# Editing a minibinder against a Maritalea polyketide cyclase

The starting design was a 65-residue, three-helix minibinder that sat against a largely hydrophobic helical stretch of its target, a polyketide cyclase from Maritalea. All structures and binding effects described here were computed, and none was tested by experiment.

Target sequence: MPTITVSEQFNCSPEIAFAVLKDFENTPEFIDGIINSTMLTEGPIDVGSRFRETRIMMGREADEEMEITELQAPSIIKLYAFSRGTEYHTTYEITRNENGAKVTLIFQPKPKTLMAKVMSALFSRMVGQVADLLQKDLRDAKLEAEKRQEQA

Starting binder sequence: MTPVEIAVEYSVEFLQKRAAGDPADEGRMDELRNALLGLFGMFDEDQEKEFDRRNAVALERVANQ

In silico complex, binder last:
Amino acid sequence: MPTITVSEQFNCSPEIAFAVLKDFENTPEFIDGIINSTMLTEGPIDVGSRFRETRIMMGREADEEMEITELQAPSIIKLYAFSRGTEYHTTYEITRNENGAKVTLIFQPKPKTLMAKVMSALFSRMVGQVADLLQKDLRDAKLEAEKRQEQA
Amino acid sequence: MTPVEIAVEYSVEFLQKRAAGDPADEGRMDELRNALLGLFGMFDEDQEKEFDRRNAVALERVANQ
């Protein structure tokens, strides 16, 4: 599956957008497709923190363990996961503009085994569905961020 | 046939049909996609490694024909 990039304009400060996107334990409260998200490491969110996220994917529950590999307030969040021979690299880029913050999500699956490369070929018809899911996640985060800004 | 051997057969057929691009194959390719995703979802680590070994051999054999 190729790299997928989606973007959404948040009508809030980049600092609030960053806080919402880094709020991994509370994502079930505002991201429609996330059933559960639990920190696996202790302490404040930082590089090296890990969490498990449970989603409904095509009618089935799927668990993924994620590691935070970069956390640069207010502009960059990077996540890493490895599953069934594929590395998954996720980047949130937050750019200040006149309307608040443009948030760009970049999803990069990198198949490392032959089976994972075959699986990547099988998913080529599902790129649009994954992009729609990721766009919906950004819209849900946008609504939460704008809500937090109004309450600030 | 073992699940790994079945997956290798299906994988080779899927990749050959994908490369051919014949619209008549779309229904069969959907069947192969669903079967492969199901088989891969059940594989343990040893089956993944065995698949990689056997699939590489099978792809090389087809490329030399």
């Amino acid at each position: 599956m190729p790299t997928i990039t989606v973007s959404e304009q948040f009508n809030c400060s980049p600092e609030i957008a960053f806080a919402v996107l880094k709020d991994f334990e509370n994502t079930p409260e505002f991201i429609d497709g996330i059933i559960n998200s639990t920190m696996l490491t202790e302490g404040p969110i930082d590089v090296g923190s890990r969490f498990r996220e449970t989603r409904i994917m095509m009618g089935r529950e799927a668990d993924e363990e994620m590691e935070i590999t970069e956390l640069q307030a207010p502009s960059i969040i990077k996540l890493y996961a490895f599953s069934r021979g594929t590395e998954y690299h996720t980047t949130y880029e937050i750019t200040r503009n006149e309307n608040g913050a443009k948030v760009t999500l970049i999803f990069q699956p990198k198949p490392k085994t032959l089976m994972a490369k075959v699986m990547s070929a099988l998913f080529s018809r599902m790129v649009g569905q994954v992009a729609d899911l990721l766009q919906k996640d950004l819209r849900d985060a946008k609504l939460e961020a704008e809500k937090r800004q109004e309450q600030a | 046939m073992t699940p790994v051997e079945i997956a290798v057969e299906y994988s080779v057929e899927f990749l050959q049909k994908r490369a051919a691009g014949d619209p008549a194959d779309e229904g069969r390719m959907d069947e192969l996609r669903n079967a492969l995703l199901g088989l891969f979802g059940m594989f343990d680590e040893d089956q993944e490694k065995e698949f990689d070994r056997r699939n590489a051999v099978a792809l090389e054999r087809v490329a030399n024909q």

Binder Phe40, in helix 2, lay against target Met115, Val118, Met119 and Leu122, while binder Phe14, Leu36, Leu37 and Phe51 extended the nonpolar contact. Around this patch, binder Glu26 and Asp30 formed salt bridges with target Arg125, and binder Glu48 paired with target Arg84.

## 1. Phe14Trp and Glu48Tyr

Combining Phe14Trp in helix 1 with Glu48Tyr in helix 3 was predicted to impair binding severely. Phe14 had rested on target Ala121 and Leu122, and Glu48 had touched target Met115 besides pairing with Arg84. The mutant could not be placed reliably. Added bulk or lost charge may have been responsible, but the pair did not separate these.

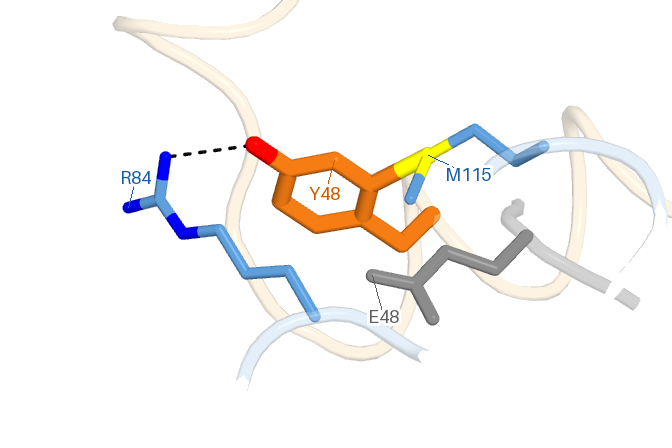
Glu48Tyr beside target Arg84 and Met115, with the old side chain gray, the new one orange and target residues blue. Throughout, dashed lines are the polar contacts of just the one model drawn; a bond that most other predictions lack is treated as absent in the text.

## 2. Phe40Tyr

Phe40Tyr was predicted to be strongly deleterious. Tyrosine adds only a hydroxyl to the ring, yet no dependable binding arrangement emerged. Because the original ring lay among target Met115, Val118, Met119 and Leu122, the hydroxyl probably lacked either room or a hydrogen-bond partner to replace water.

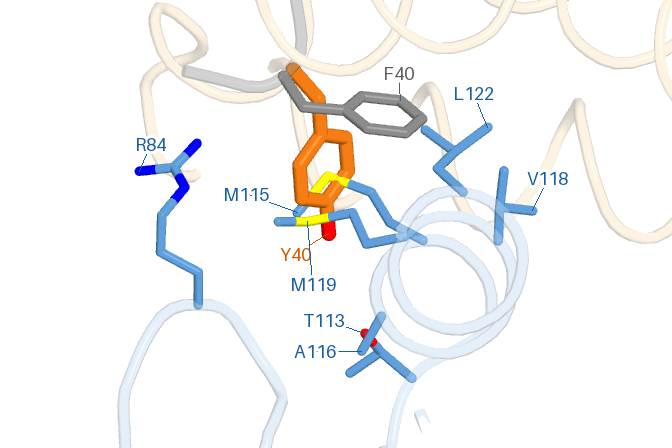
Phe40Tyr laid onto the earlier pose, near target Met115, Val118, Met119 and Leu122.

## 3. Glu26Ser

Glu26Ser, in helix 2, was predicted to be neutral and was not kept. The short serine gave up the salt bridge to target Arg125 and made no lasting contact. That bridge seemed dispensable in this design, perhaps because binder Asp30 paired with the same arginine.

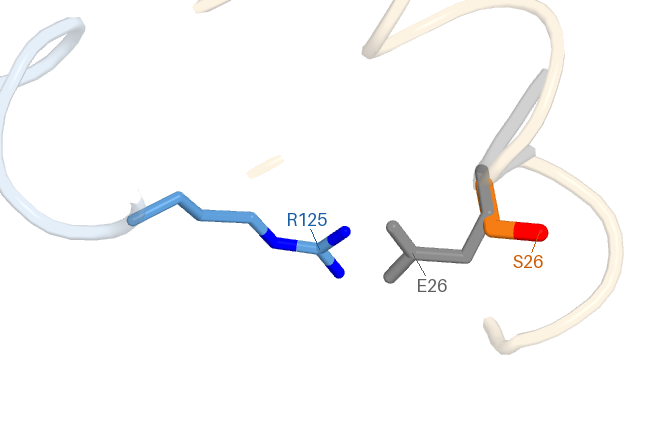
Glu26Ser near target Arg125.

## 4. Asp52Gly and Ala56Met

The calculation disfavored the helix 3 pair Asp52Gly and Ala56Met. Asp52 had touched target Leu114 and hydrogen-bonded to the backbone of target Met115, whereas Ala56 only grazed Leu114. The mutant's placement was uncertain. Glycine removes the side chain and tends to loosen helices, although methionine could also have contributed.

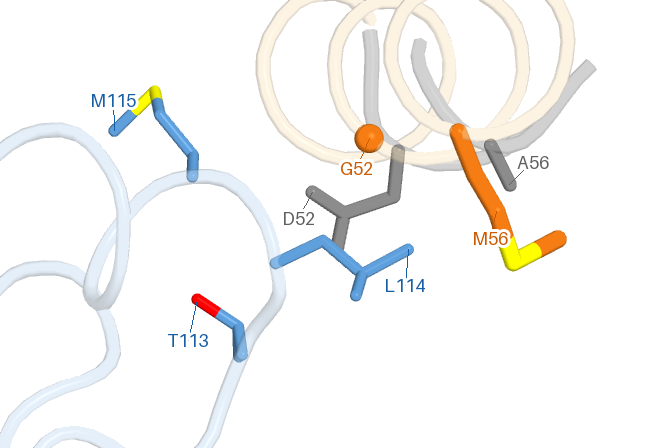
Asp52Gly and Ala56Met beside target Thr113, Leu114 and Met115.

## 5. Asp30Trp

The helix 2 mutant Asp30Trp was predicted to bind more weakly. Aspartate's salt bridge to target Arg125 disappeared, and tryptophan found no stable contact in exchange. Aromatic rings can stack on arginine, but this position appeared better served by an opposite charge.

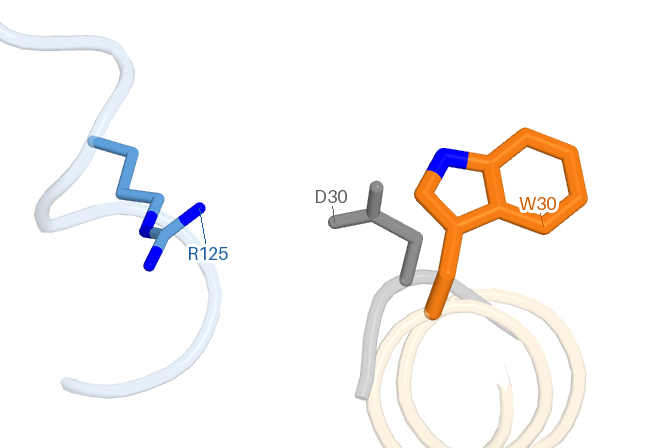
Asp30Trp near target Arg125.

## 6. Glu26Tyr

Glu26Tyr was predicted to diminish binding. Like serine, tyrosine lost the bridge to target Arg125 and held no contact of its own. This time, however, binder Arg33 also stopped leaning on that arginine, and binder Phe40 left target Leu122. Since serine had been tolerated, these wider disturbances were a likelier cause than the missing charge alone.

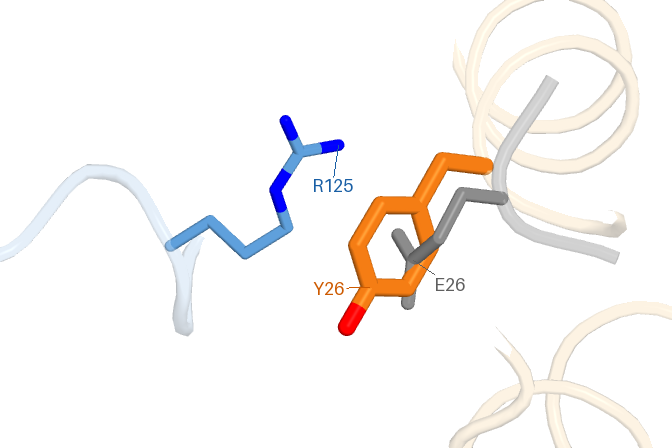
Glu26Tyr near target Arg125.

## 7. Gly41Asn and Asp52Phe

Together, Gly41Asn and Asp52Phe were predicted to be highly deleterious. Gly41, in helix 2, had only brushed target Arg84, while Asp52 had made a hydrogen bond to the target Met115 backbone that a phenylalanine side chain cannot supply. That loss was a plausible cause, but the complex was too uncertain to reveal either edit's role.

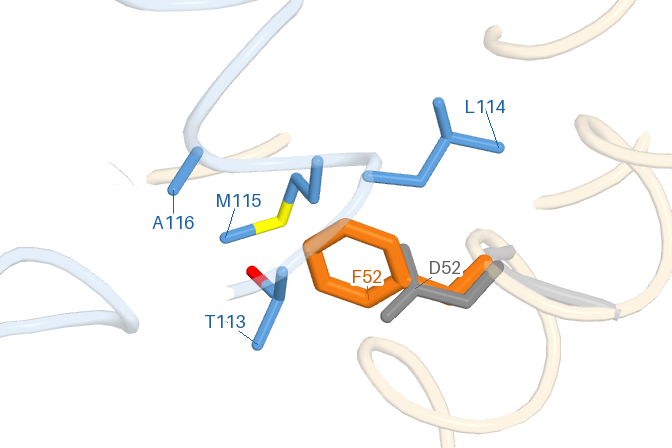
Asp52Phe laid onto the earlier pose, beside target Thr113, Leu114, Met115 and Ala116.

## 8. Leu37Met and Gly41Glu

Leu37Met with Gly41Glu, both in helix 2, left predicted binding essentially unchanged, and neither was retained. Glu41 reached target Arg60 and formed a new salt bridge. Met37 kept leucine's contact with target Phe123 but lost the one with Leu122. A gain and a loss may have cancelled, or both may have mattered little.

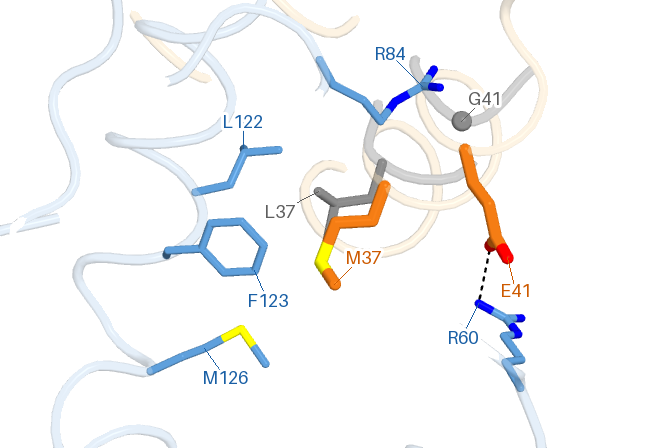
Leu37Met and Gly41Glu with target Arg60, Arg84, Leu122 and Phe123.

## 9. Leu36Tyr and Phe40Leu

The mutant carrying Leu36Tyr and Phe40Leu was predicted to bind far more weakly. Both original helix 2 residues had met target Leu122, and no trustworthy pose was found without them. Leucine may have underfilled the space of the Phe40 ring, or tyrosine may have crowded the neighboring surface.

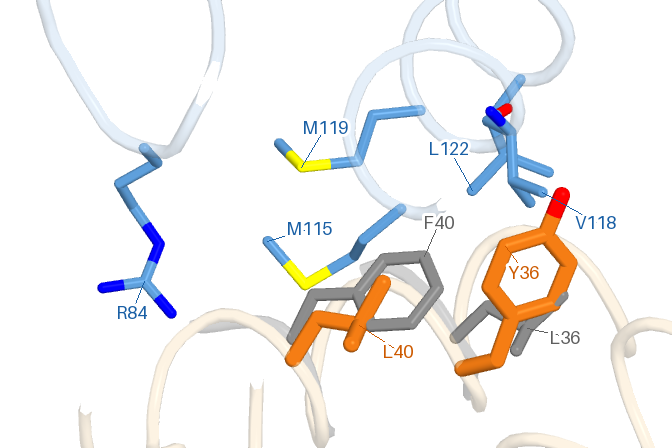
Leu36Tyr and Phe40Leu laid onto the earlier pose, near target Met115, Val118, Met119 and Leu122.

## 10. Phe40Trp and Gly41Asp

Phe40Trp with Gly41Asp was heavily disfavored by the calculation. No clear binding mode remained, so the new contacts were unknown. The larger ring may have fitted poorly between the target's Met115 and Leu122, though this mutant could not exclude an effect of the aspartate.

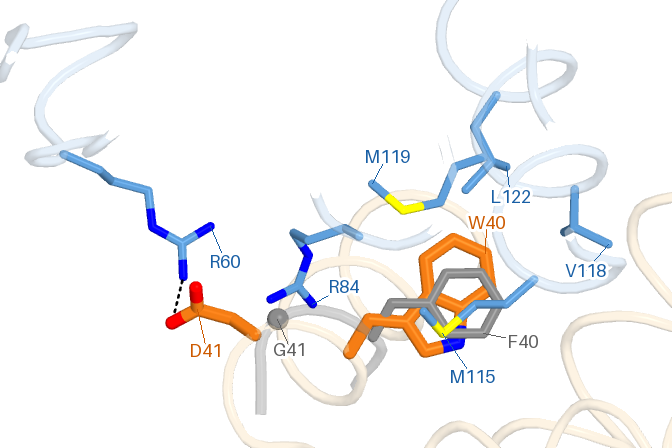
Phe40Trp and Gly41Asp with target Arg60, Arg84, Met115 and Leu122.

## 11. Asn55Leu

Asn55Leu, in helix 3, was predicted to improve binding, and this mutant became the best design so far. Both side chains lay against target Leu114, but leucine offered a nonpolar surface in place of a similarly sized amide. It was probably cheaper to remove from water and a better match for its partner. Elsewhere, binder Ser11 gained contact with target Val118.

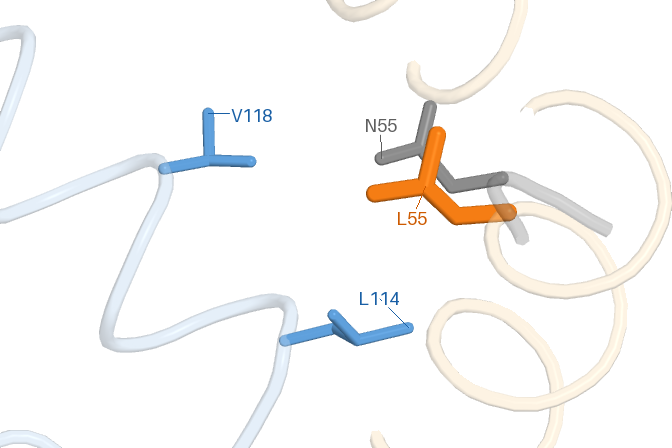
Asn55Leu beside target Leu114 and Val118.

## 12. Arg33Met and Gly41Asp

Adding Arg33Met and Gly41Asp to helix 2 was predicted to boost binding, and both joined Leu55 in the best design so far.

Arg33 had touched target Leu122 and hydrogen-bonded to its backbone, but also held a positive charge near target Arg125. Methionine gave up the hydrogen bond and lay along target Leu122, Arg125 and Met126. Asp41 formed a salt bridge with target Arg60, which glycine could not do. Target Arg125 also gained contact with binder Phe14, plus a backbone hydrogen bond and a renewed salt bridge with binder Glu26. Better packing and charge pairing may both have helped, but neither edit was tried alone.

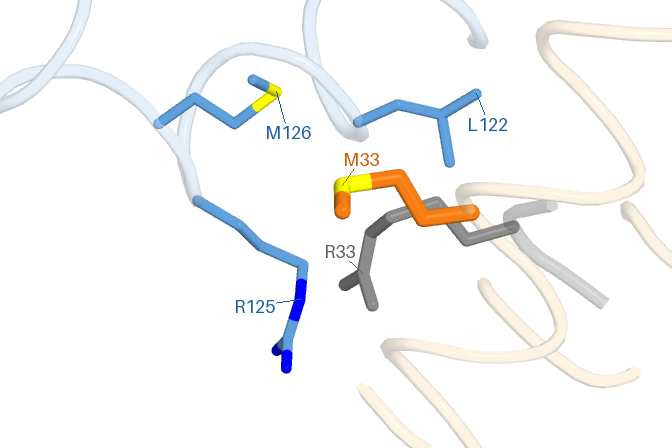
Arg33Met beside target Leu122, Arg125 and Met126.

## 13. Ser11Ala and Met33Lys

Ser11Ala with Met33Lys was predicted to be neutral, so the best design so far stayed as it was. In helix 1, alanine touched target Val118 as serine had. Lysine preserved methionine's contacts with target Leu122, Arg125 and Met126. Tolerance of a restored positive charge suggested that a slender, flexible chain mattered more at position 33 than neutrality, unless alanine masked a cost.

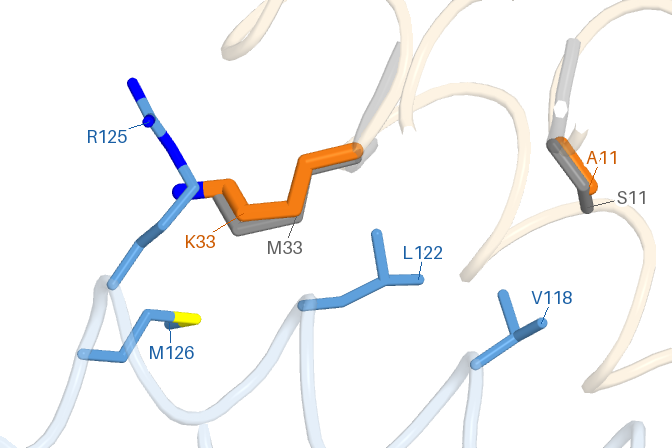
Ser11Ala and Met33Lys with target Val118, Leu122, Arg125 and Met126.

## 14. Phe40Trp and Phe51Ile

Phe40Trp paired with Phe51Ile was predicted to impair binding. Trp40 retained the backbone hydrogen bond to target Arg84 and touched target Met115 and Met119, but lost Val118 and Leu122. In helix 3, Ile51 still met target Met115, while binder Asp52 slipped off target Leu114. The bigger ring thus reached less of the patch, a plausible cause, although isoleucine may have shared the blame.

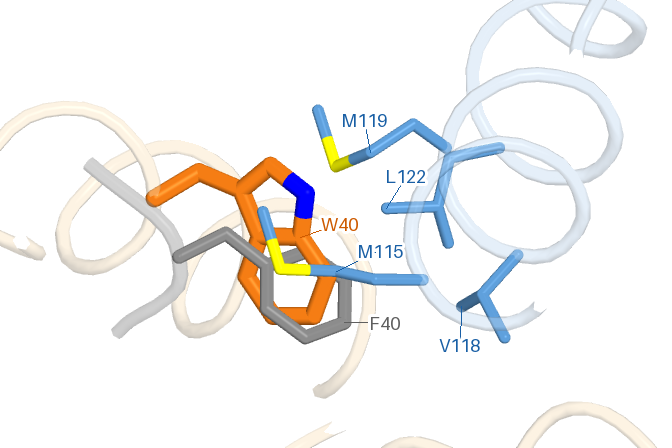
Phe40Trp among target Met115, Val118, Met119 and Leu122.

## 15. Met33Phe and Glu48Phe

Met33Phe and Glu48Phe together were predicted to diminish binding sharply. Phe33 touched target Leu122 and Met126 but no longer Arg125, and Phe48 kept the contact with target Met115. Binder Glu26 lost its backbone hydrogen bond to target Arg125, while binder Leu37 and Asp52 parted from target Leu122 and Leu114, respectively. One or both rigid rings apparently disturbed the fit across the interface.

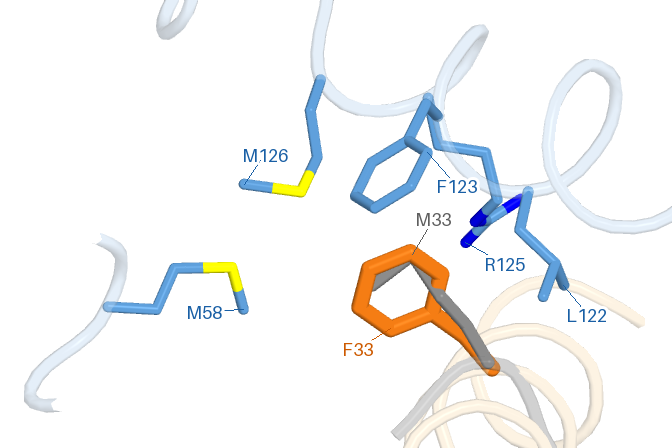
Met33Phe near target Leu122, Phe123, Arg125 and Met126.

## 16. Asp52Pro

The calculation strongly disfavored Asp52Pro. Proline touched target Leu114 and Val118 but lost the hydrogen bond to the target Met115 backbone, and the binder shifted. Its Leu15, Arg18 and Met33 found new contacts with target Leu122, Ser124 and Phe123, respectively, while its Ser11 left target Val118 and its Phe14 and Arg18 left target Ala121. The gains apparently could not offset these losses and proline's tendency to distort a helix.

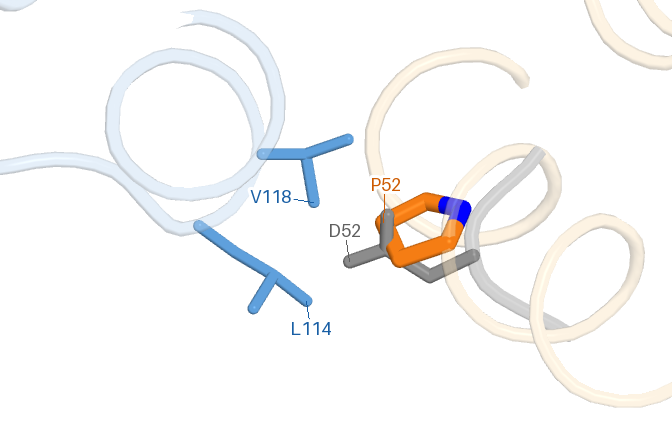
Asp52Pro near target Leu114 and Val118, with the old binder laid onto the new pose.

## 17. Glu48Tyr

On its own, Glu48Tyr was predicted to be deleterious. In the best design so far, Glu48 touched target Met115 without its original salt bridge. Tyrosine kept that contact and added packing and a hydrogen bond with target Arg84. The contacts therefore did not explain the outcome.

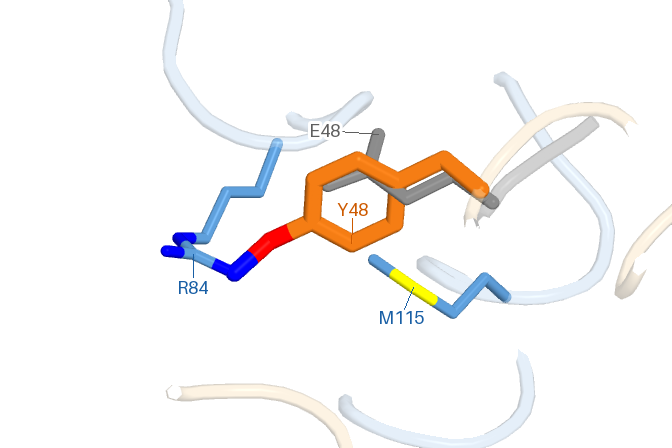
Glu48Tyr beside target Arg84 and Met115.

## 18. Glu26Ser

Made again, now alongside Met33, Asp41 and Leu55, Glu26Ser was predicted to impair binding. Glutamate had held target Arg125 through both a salt bridge and a backbone hydrogen bond, whereas serine scarcely reached it. The same edit had been neutral in mutant 3, suggesting that the intervening edits had made Glu26 more valuable.

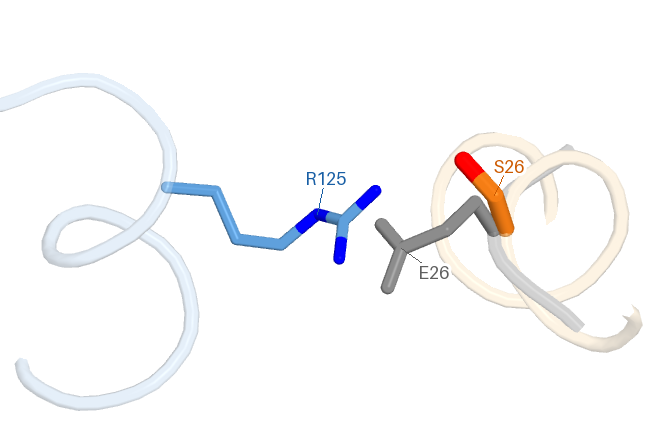
Glu26Ser beside target Arg125.

## 19. Ala20Lys

Ala20Lys, in helix 1, was predicted to make no appreciable difference and was not adopted. Neither side chain maintained contact with the target, so the added length and charge were probably accommodated in solvent.

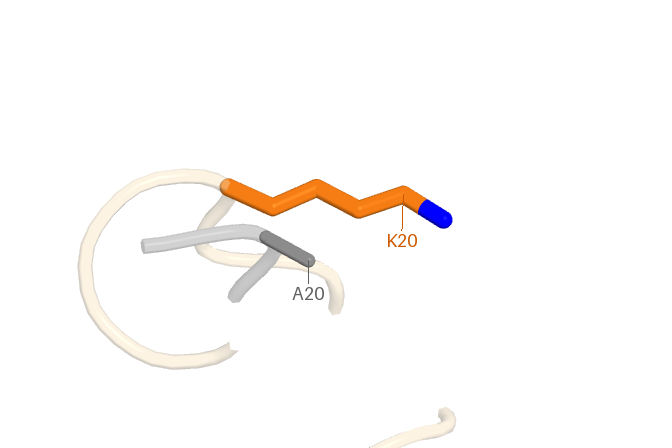
Ala20Lys, with no target residue close enough to be drawn.

## The final design and what the target wants

The best design overall was mutant 12, carrying Arg33Met, Gly41Asp and Asn55Leu. It was predicted to bind far more tightly than the starting design, with a confidently modeled interface.

Final binder sequence: MTPVEIAVEYSVEFLQKRAAGDPADEGRMDELMNALLGLFDMFDEDQEKEFDRRLAVALERVANQ

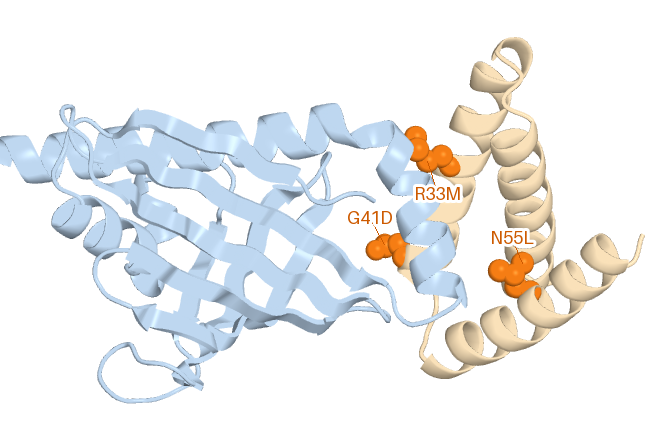
The final complex, with the target pale blue, the binder pale orange and the side chains changed by Arg33Met, Gly41Asp and Asn55Leu as orange spheres.

The predictions favored a closely fitted nonpolar face along the target's helical stretch from Leu114 to Met126. Binder Phe40 lay at its center, supported by Phe14, Leu36, Leu37 and Phe51. Leucine at binder position 55, against target Leu114, was the only improvement traced to a single edit. Position 33 appeared to suit a flexible chain such as methionine or lysine.

Around that face, the calculations favored acidic binder residues: Glu26 and Asp30 at target Arg125, Asp52 at the target Met115 backbone, and Glu48 beside that same methionine. Binder Asp41, facing target Arg60, was favored in combination with Met33.

The predictions argued against replacing binder Phe40 or Asp52, and against aromatic rings at binder positions 26, 30 and 48, and possibly 33. Every mutant with such an edit was disfavored, although several also carried a second change.